Substitutions in an antibody Fv modelled against a DUF6916 domain-containing protein

The starting design was an antibody Fv that sat with both variable domains against a DUF6916 domain-containing protein from Pseudonocardiales, possibly a single domain of it. All structures and binding outcomes here were predictions, with no affinity measurements behind them.

Target sequence: MSPLPERSDYKYSVGKAFTATRGKDTYQLRLVRISDVTGAIAKQRELSFMLIFDVGGASPMPDGIYTVRRFGVRTHALFMSGIGSPRSMQALMNRSV

Starting design: VH: EVQLVESGGGLIQPGGSLRLSCAASGLELRYYNIHWVRQAPGKGLEWVSVLQYKGSSTYADSVKGRFTISRNNSKNTLYLQMNSLRAEDTAIYYCARLNVSNTSSWGQGTLVTVSS VL: DIQMTQSPSSVSASVGDRVTITCRASQGIDIAVAWYQQKPGKAPQLLIYAAILLGSGVPPRFSGSGSGTDFTLTITSLQPEDFASYYCQQLLDTDRPTFGGGTKVEIK

Predicted starting complex, target first:
Amino acid sequence: MSPLPERSDYKYSVGKAFTATRGKDTYQLRLVRISDVTGAIAKQRELSFMLIFDVGGASPMPDGIYTVRRFGVRTHALFMSGIGSPRSMQALMNRSV
Amino acid sequence: EVQLVESGGGLIQPGGSLRLSCAASGLELRYYNIHWVRQAPGKGLEWVSVLQYKGSSTYADSVKGRFTISRNNSKNTLYLQMNSLRAEDTAIYYCARLNVSNTSSWGQGTLVTVSS
Amino acid sequence: DIQMTQSPSSVSASVGDRVTITCRASQGIDIAVAWYQQKPGKAPQLLIYAAILLGSGVPPRFSGSGSGTDFTLTITSLQPEDFASYYCQQLLDTDRPTFGGGTKVEIK
């Protein structure tokens, strides 16, 4: 099992390509930004974050858990959901317990 | 703003059939997994069915074989066809987008009463 | 199926009280938990998502905690508008997203 995701796993990959997979489905992503989580207090920023992705290609990307990969970055399973369209996705990580 | 509006509830005798509708605005149903959830009078929430955006469907054991979930993309409307209705199917039926994030949404519900 | 065991089934409380509601999942579900508030005659409304994060417009007297199998909803100073039913839901299995049995919070 991969270690839990940290903000530092992604901070140097803004603008870069990732691949998300779930079963047979594969999606090409570009990391647009790392943002604070709605509803979190400021001191939780290191443990809670969102990755905002643009989704490439024509296929819609449904909500779900995806394995998100990029060469040189630790691979993580992330909870992903659409942000008003199938071309914009958020990946939510929240470990502030 | 996302709105989900259920309709088609009513009073029906046991063994009868009814079709519920869930009209959506602010969200294109074809891109999302959309659920039916019901609540019997004075009881808790019970998941009923999901239609996955790819078109596959899953049902609670209590309704499997009797209920069919479907969608009309041009009308942006989800349906629940309920056949062989029983008294225990009496409930308010909600349609909902359900996920781990803050993008979940619920309709206001439609009442189905199955009574002699 | 992932079962959600919610307790207590009801709470009798006064304005200003602290109320704690728990859910236990039958297997690990990470942070894939939502909490809903439901007032009589109304649809459920999202209260907490991802185990700890406040839904839109939810006041800070509500808080969620836990990960894995044990989850808690806390109301730190009960207000008149908080008398309602509360439900947890697991969202790890998106094909069968089961609910806890519910907790009715009533005025003492």
């Amino acid at each position: 099992m991969s270690p839990l995701p940290e903000r530092s796993d992604y901070k140097y990959s803004v603008g870069k390509a990732f691949t998300a997979t779930r079963g047979k489905d594969t999606y090409q992503l570009r990391l647009v930004r790392i943002s604070d989580v709605t509803g979190a207090i400021a001191k939780q920023r290191e443990l809670s974050f969102m990755l905002i992705f643009d989704v490439g290609g024509a296929s819609p990307m449904p909500d779900g858990i995806y394995t998100v990969r990029r060469f040189g970055v630790r691979t993580h399973a992330l909870f992903m959901s659409g942000i008003g369209s199938p071309r914009s996705m958020q990946a939510l990580m929240n470990r502030s317990v | 703003e996302v709105q989900l509006v259920e309709s088609g509830g009513g009073l029906i005798q046991p063994g009868g059939s009814l079709r519920l509708s869930c009209a959506a605005s602010g969200l294109e149903l074809r891109y999302y997994n959309i659920h039916w959830v019901r609540q019997a009078p004075g009881k808790g929430l019970e998941w009923v069915s999901v239609l996955q955006y790819k078109g596959s469907s899953t049902y609670a054991d209590s309704v499997k074989g009797r209920f069919t979930i479907s969608r009309n993309n041009s009308k942006n409307t989800l349906y629940l066809q309920m056949n062989s209705l029983r008294a225990e199917d009496t409930a308010i039926y909600y349609c909902a987008r359900l996920n781990v994030s803050n993008t979940s949404s619920w309709g206001q519900g439609t009442l189905v009463t199955v009574s002699s | 199926d992932i079962q959600m065991t919610q307790s207590p089934s009801s709470v009798s409380a006064s304005v200003g009280d602290r109320v704690t509601i728990t859910c236990r999942a039958s297997q690990g579900i990470d942070i894939a938990v939502a909490w809903y508030q439901q007032k009589p005659g109304k649809a459920p409304q999202l209260l907490i998502y991802a185990a700890i994060l406040l839904g839109s417009g939810v006041p800070p007297r509500f808080s969620g905690s836990g990960s894995g199998t044990d989850f808690t909803l806390t109301i730190t100073s009960l207000q008149p508008e908080d008398f309602a039913s509360y439900y947890c839901q697991q969202l790890l299995d998106t094909d069968r997203p089961t609910f806890g049995g519910g907790t009715k919070v009533e005025i003492k």

Residues are numbered sequentially along each chain, not by an antibody scheme. H: and L: mark the heavy and light chains, and unprefixed residues belong to the target.

H:Tyr31 lay against Pro60 and Pro86, H:Tyr53 against Pro60 and Pro62 with a hydrogen bond to Tyr27, and H:Lys54 formed a salt bridge with Asp25. In CDR-H3, H:Arg97 and H:Asn99 engaged Asp63, and H:Ser101 hydrogen-bonded to Ser81. H:Val100 and CDR-L1 gathered around Phe79, while L:Tyr49 and CDR-L2 covered Leu92, Asn94 and the loop around Thr38. Each mutant was built on, and compared with, the best design so far, termed the incumbent.

Mutant 1 combined H:Lys54 to His with L:Ile31 to Gln and was predicted to be neutral. The CDR-H2 salt bridge to Asp25 and the CDR-L1 contact with Phe79 both disappeared, while L:Leu53 picked up Met93. Neither lost contact seemed indispensable here, and the starting design remained the incumbent.

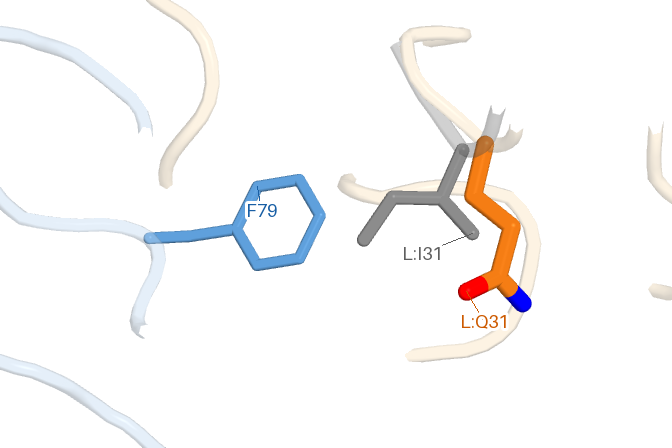
L:Ile31 to Gln near Phe79, with the old binder laid onto the new pose; close-ups show old side chains in gray, new ones in orange and target residues in blue. In every panel, a dashed line is a polar contact in that particular model; only those that persist from model to model count as bonds in the text.

Mutant 2, H:Arg97 to His with L:Leu53 to Thr, came out behind in the prediction. Its docking was too uncertain to read new contacts. Histidine, shorter and mostly uncharged, would replace arginine poorly opposite Asp63, and threonine would cover less of the surface around Val37, Ala40, Leu92 and Asn94.

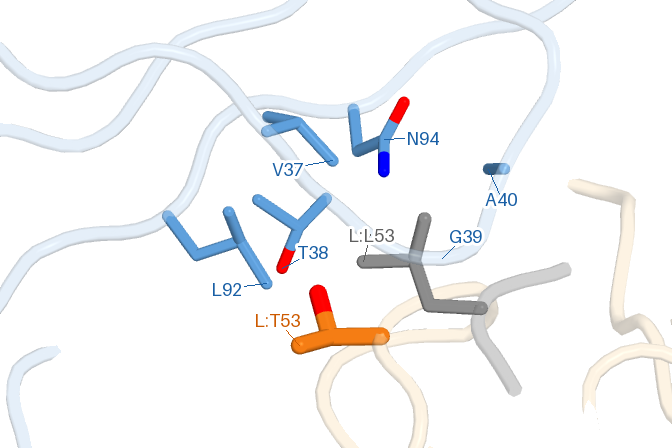
L:Leu53 to Thr beside Val37, Ala40, Leu92 and Asn94.

In mutant 3, H:Tyr31 to Gln and H:Lys54 to Tyr gave a predicted loss, and no reliable placement emerged. Glutamine lacks the flat ring that had rested on Pro60 and Pro86, a favorable pairing with proline. Tyrosine at H:54 also exchanged the charge facing Asp25 for bulk, so either substitution could have contributed.

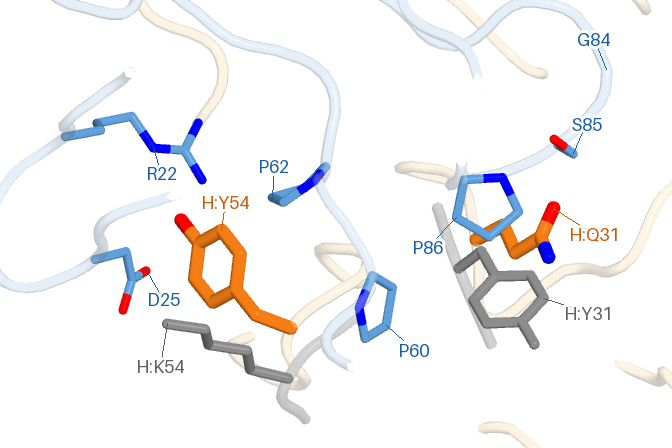
H:Tyr31 to Gln and H:Lys54 to Tyr, laid onto the earlier pose near Asp25, Pro60 and Pro86.

Mutant 4 carried H:Tyr32 to Lys and L:Leu54 to Asp, and it underperformed in silico. The CDR-H1 tyrosine had only brushed Asp63 and the Gly84 to Pro86 loop, and the CDR-L2 leucine had grazed Thr38 and Gly39. With the mutant's position unresolved, these marginal contacts did not explain the loss.

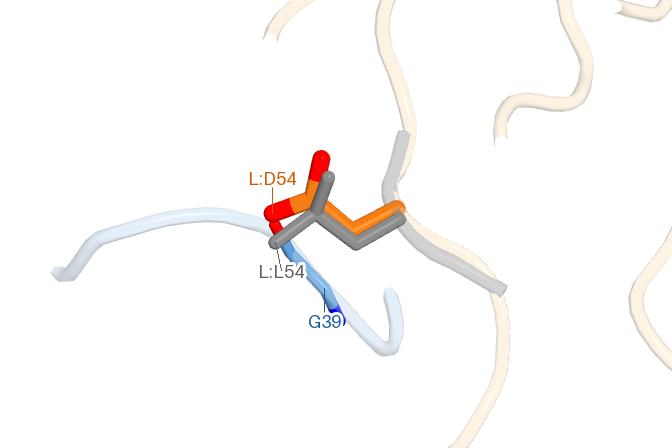
L:Leu54 to Asp near Gly39, laid onto the earlier pose.

For mutant 5, H:Tyr53 to Ile with L:Ala32 to Phe, predicted binding was essentially unchanged. Isoleucine kept the contacts with Pro60 and Pro62 but could not hydrogen-bond to Tyr27. The phenylalanine reached Ile65 as well as Phe79, and H:Asn99 and H:Ser101 met Phe79 as L:Ile31 left it. Gains and losses may have cancelled, and the incumbent stood.

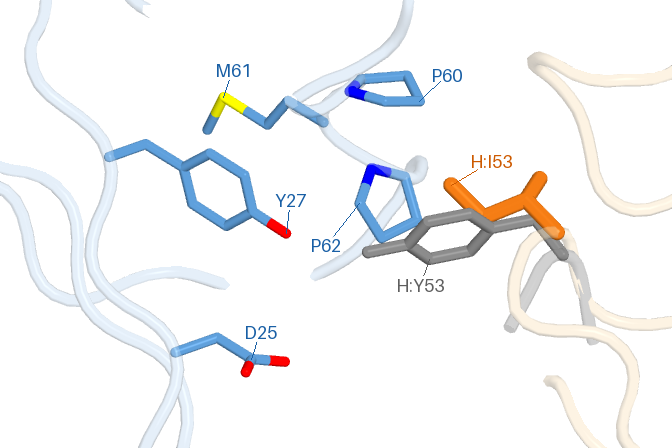
H:Tyr53 to Ile beside Tyr27, Pro60 and Pro62.

Mutant 6 paired H:Asn102 to Gly with L:Ile31 to Phe and was predicted to be deleterious. The model could not place it with confidence. The asparagine had lain only loosely against Thr38 and Gln90, but glycine might have made CDR-H3 more flexible, and a rigid ring at L:31 might have crowded Phe79.

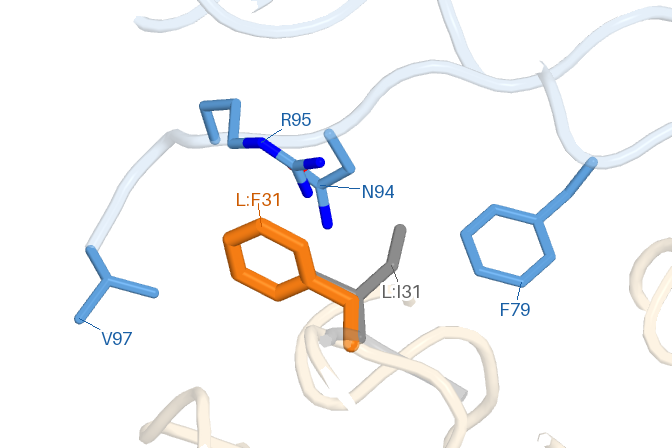
L:Ile31 to Phe near Phe79, Asn94 and Val97, laid onto the earlier pose.

With H:Lys54 to His and L:Tyr49 to Asn, mutant 7 had weaker predicted binding and no dependable docking. Since the histidine had been tolerated in mutant 1, suspicion fell on the framework substitution. Asparagine is probably too short to lie on Leu92 and hydrogen-bond to the Thr38 backbone as tyrosine had.

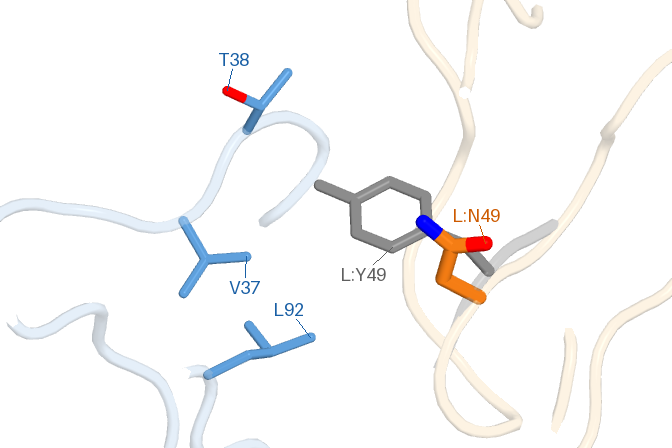
L:Tyr49 to Asn near Val37, Thr38 and Leu92, laid onto the earlier pose.

Mutant 8, H:Arg97 to Lys with H:Asn99 to Tyr, came out behind in the prediction, with its binding mode unclear. Both CDR-H3 partners of Asp63 had changed at once. Lysine retains the charge but lacks arginine's broad hydrogen-bonding head, and tyrosine may have been too large for the asparagine's place.

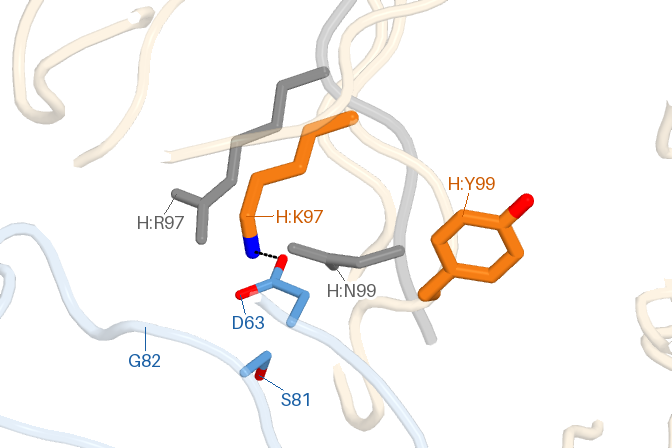
H:Arg97 to Lys and H:Asn99 to Tyr near Asp63, Ser81 and Gly82.

H:Tyr53 to Met and L:Asp30 to Phe, in mutant 9, produced a predicted loss without a trustworthy pose. Methionine could not bond to Tyr27 as tyrosine had, but neither could the isoleucine tolerated in mutant 5. Removing the aspartate, which had touched Phe79 and formed a salt bridge with Arg95, was therefore a plausible cause.

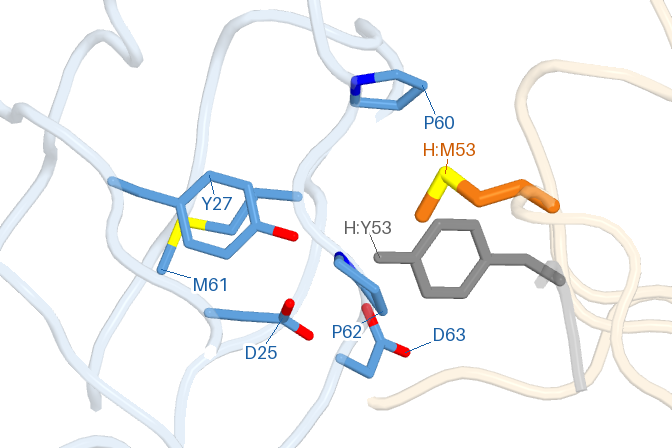
H:Tyr53 to Met beside Tyr27, Pro60 and Pro62.

Mutant 10 introduced H:Arg30 to Ser and H:Lys54 to Arg and underperformed in silico. Its placement was uncertain, and the earlier contacts offered no explanation: H:Arg30 had no persistent target partner, and arginine preserved the positive charge opposite Asp25.

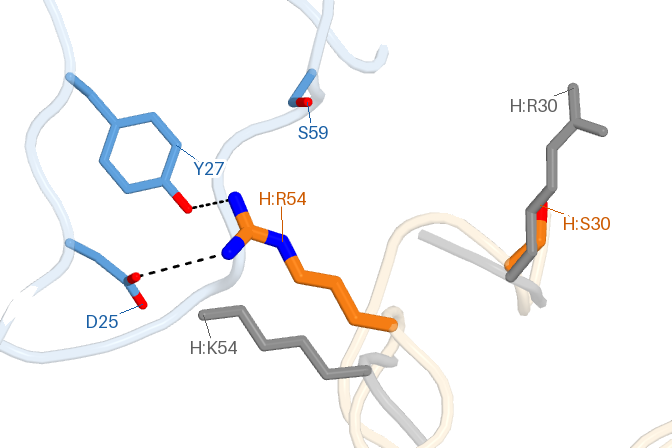
H:Lys54 to Arg and H:Arg30 to Ser near Asp25, Tyr27 and Ser59.

Mutant 11 combined H:Tyr32 to Arg with H:Ser101 to Leu and gave a large predicted gain. Where the tyrosine had made only glancing contact, arginine hydrogen-bonded to the Met61 backbone. Leucine gave up the serine's hydrogen bond to Ser81 but spread across Phe79, Met80, Ser81, Gln90 and Leu92, while L:Tyr49 moved from Leu92 to Met50.

Burying this largely nonpolar strand surface probably helped, as might arginine's reach and hydrogen-bonding capacity, which exceed those of the lysine in mutant 4. The effects could not be separated, and both substitutions were carried forward in the new incumbent.

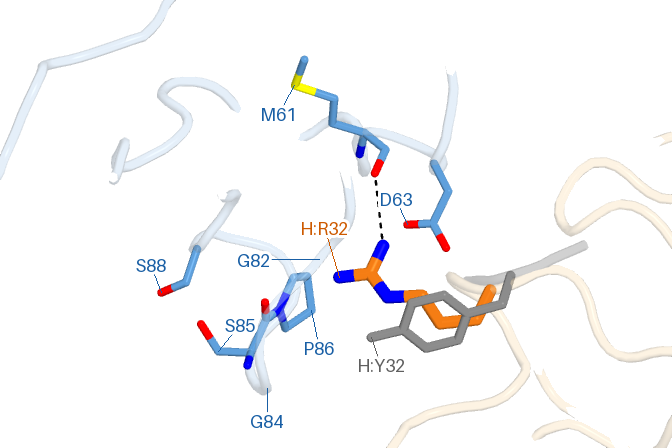
H:Tyr32 to Arg beside Met61, Asp63 and Gly82.

In mutant 12, H:Asn102 to Asp with L:Ile52 to Asn was predicted to be deleterious. The aspartate lost the hydrogen bond to Gln90 that H:Asn102 made in the incumbent, H:Leu101 slipped off Phe79 and Met80, and H:Asn99 released Asp63. Meanwhile L:Asn52 touched Ile41 and bonded to Asn94, H:Arg32 gained Gly82 and a salt bridge with Asp63, and H:Tyr31 reached Pro62. The disturbance along CDR-H3 apparently outweighed these additions.

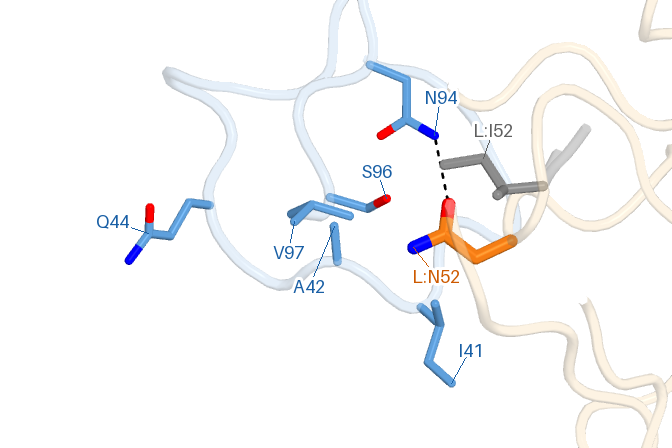
L:Ile52 to Asn near Ile41, Asn94 and Ser96.

Predicted binding was much weaker for mutant 13, H:Tyr53 to Trp with H:Asn102 to Arg, which found no convincing position on the target. Both side chains had grown considerably. Tryptophan may have fitted poorly against Pro62, or arginine may have overshot Gln90 and disturbed neighboring H:Leu101.

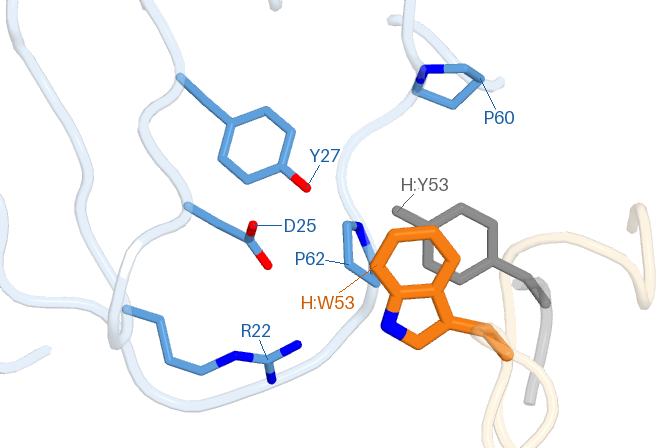
H:Tyr53 to Trp near Tyr27, Pro60 and Pro62.

Mutant 14, H:Lys54 to Leu with L:Ala32 to Gln, fell far behind in the prediction and could not be docked reliably. Leucine removed the charge facing Asp25, and glutamine put a polar amide where alanine had met Phe79. As phenylalanine had been accommodated at L:32 in mutant 5, polarity seemed a likelier difficulty there than size.

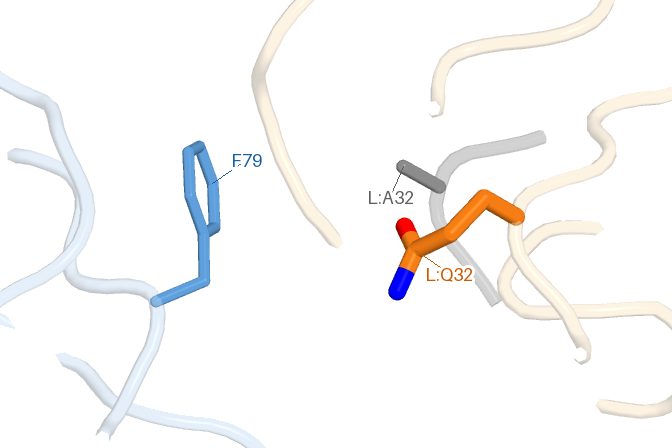
L:Ala32 to Gln beside Phe79.

Mutant 15 carried H:Glu28 to Asp and H:Lys54 to Arg and was predicted to be neutral, leaving the incumbent in place. Arginine kept the salt bridge with Asp25, the shorter acid lost only a faint contact with Pro86, and L:Ile31 gained Val97. This suggested that the loss in mutant 10 came from replacing H:Arg30, although the backgrounds differed.

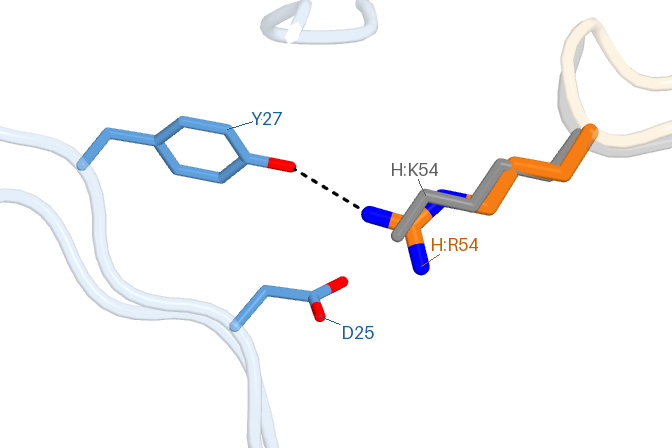
H:Lys54 to Arg beside Asp25 and Tyr27.

H:Asn33 to Met and H:Lys54 to Gly gave mutant 16 a large predicted loss. The salt bridge with Asp25 vanished and the Fv shifted on the target, while CDR-H1 position 33 had no lasting contact before or after. Because mutant 1 had tolerated losing that bridge, altered loop shape or internal packing may also have been involved.

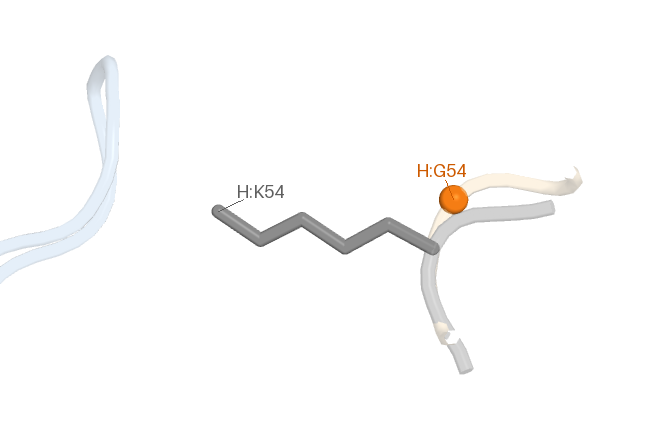
H:Lys54 to Gly, with the old binder laid onto the new pose and no target residue close enough to draw.

Mutant 17, H:Asn99 to Thr with L:Ile52 to Asn, outperformed the incumbent in silico and replaced it. Threonine surrendered the hydrogen bond to Asp63, which gained a salt bridge with H:Arg32. Where isoleucine had made little contact, L:Asn52 hydrogen-bonded to Asn94 and to the side chain and backbone of Ser96, and lay against Val97. L:Ile31 also reached Val97, and the L:Ala50 backbone bonded to Asn94. An amide appeared to suit this polar edge, but it had also featured in the predicted loss of mutant 12, so it could not be credited alone.

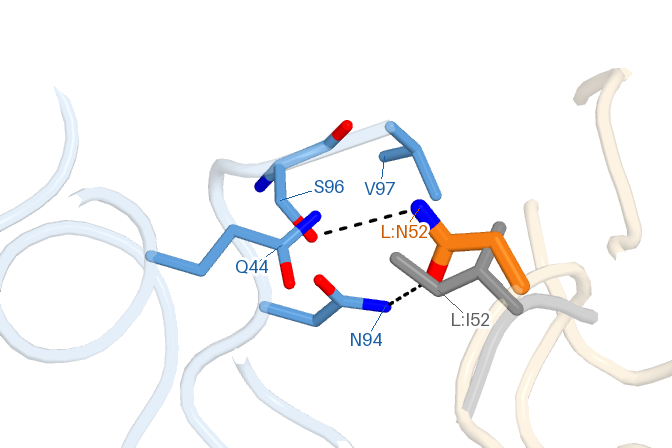
L:Ile52 to Asn beside Asn94, Ser96 and Val97.

Mutant 17 was the best design overall, carrying H:Tyr32 to Arg, H:Asn99 to Thr, H:Ser101 to Leu and L:Ile52 to Asn. Its predicted binding was much stronger than that of the starting design, and its interface was modelled with moderate confidence.

Final design: VH: EVQLVESGGGLIQPGGSLRLSCAASGLELRYRNIHWVRQAPGKGLEWVSVLQYKGSSTYADSVKGRFTISRNNSKNTLYLQMNSLRAEDTAIYYCARLTVLNTSSWGQGTLVTVSS VL: DIQMTQSPSSVSASVGDRVTITCRASQGIDIAVAWYQQKPGKAPQLLIYAANLLGSGVPPRFSGSGSGTDFTLTITSLQPEDFASYYCQQLLDTDRPTFGGGTKVEIK

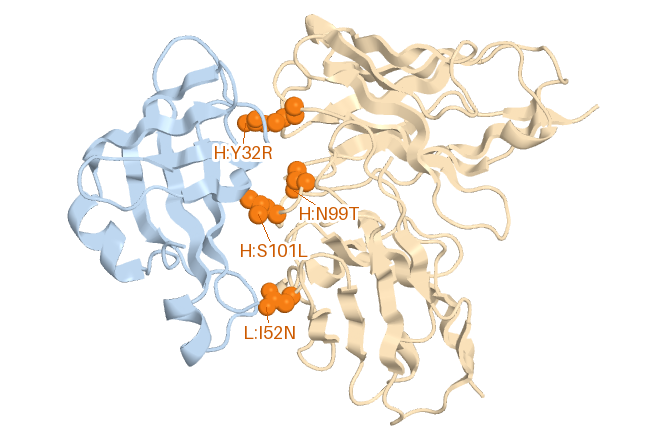
The final complex, with the target in pale blue, the binder in pale orange and side chains differing from the start as orange spheres.

The predictions favored a nonpolar center on the target's strands, with leucine at H:101 covering Phe79 through Leu92's neighboring strand, H:Val100, L:Ile31 and L:Ala32 around Phe79, and L:Leu53 over Val37 and Leu92. They favored complementary polar groups around that center: arginines at H:32 and H:97 for Asp63 and nearby backbone, lysine or arginine at H:54 for Asp25, asparagine at H:102 for Gln90, and asparagine at L:52 for Asn94 and Ser96, in company with threonine at H:99. Tyrosines at H:31 and H:53 suited Pro60 and Pro62, although isoleucine was tolerated at H:53.

Since every substitution came in a pair, the cautions remained inferences. The predictions disfavored designs that replaced H:Arg97 or H:Asn102, shortened L:Tyr49 or L:Leu53, removed L:Asp30 or H:Arg30, put glutamine at L:32 or tryptophan at H:53, or gave H:54 a hydrophobic side chain or none.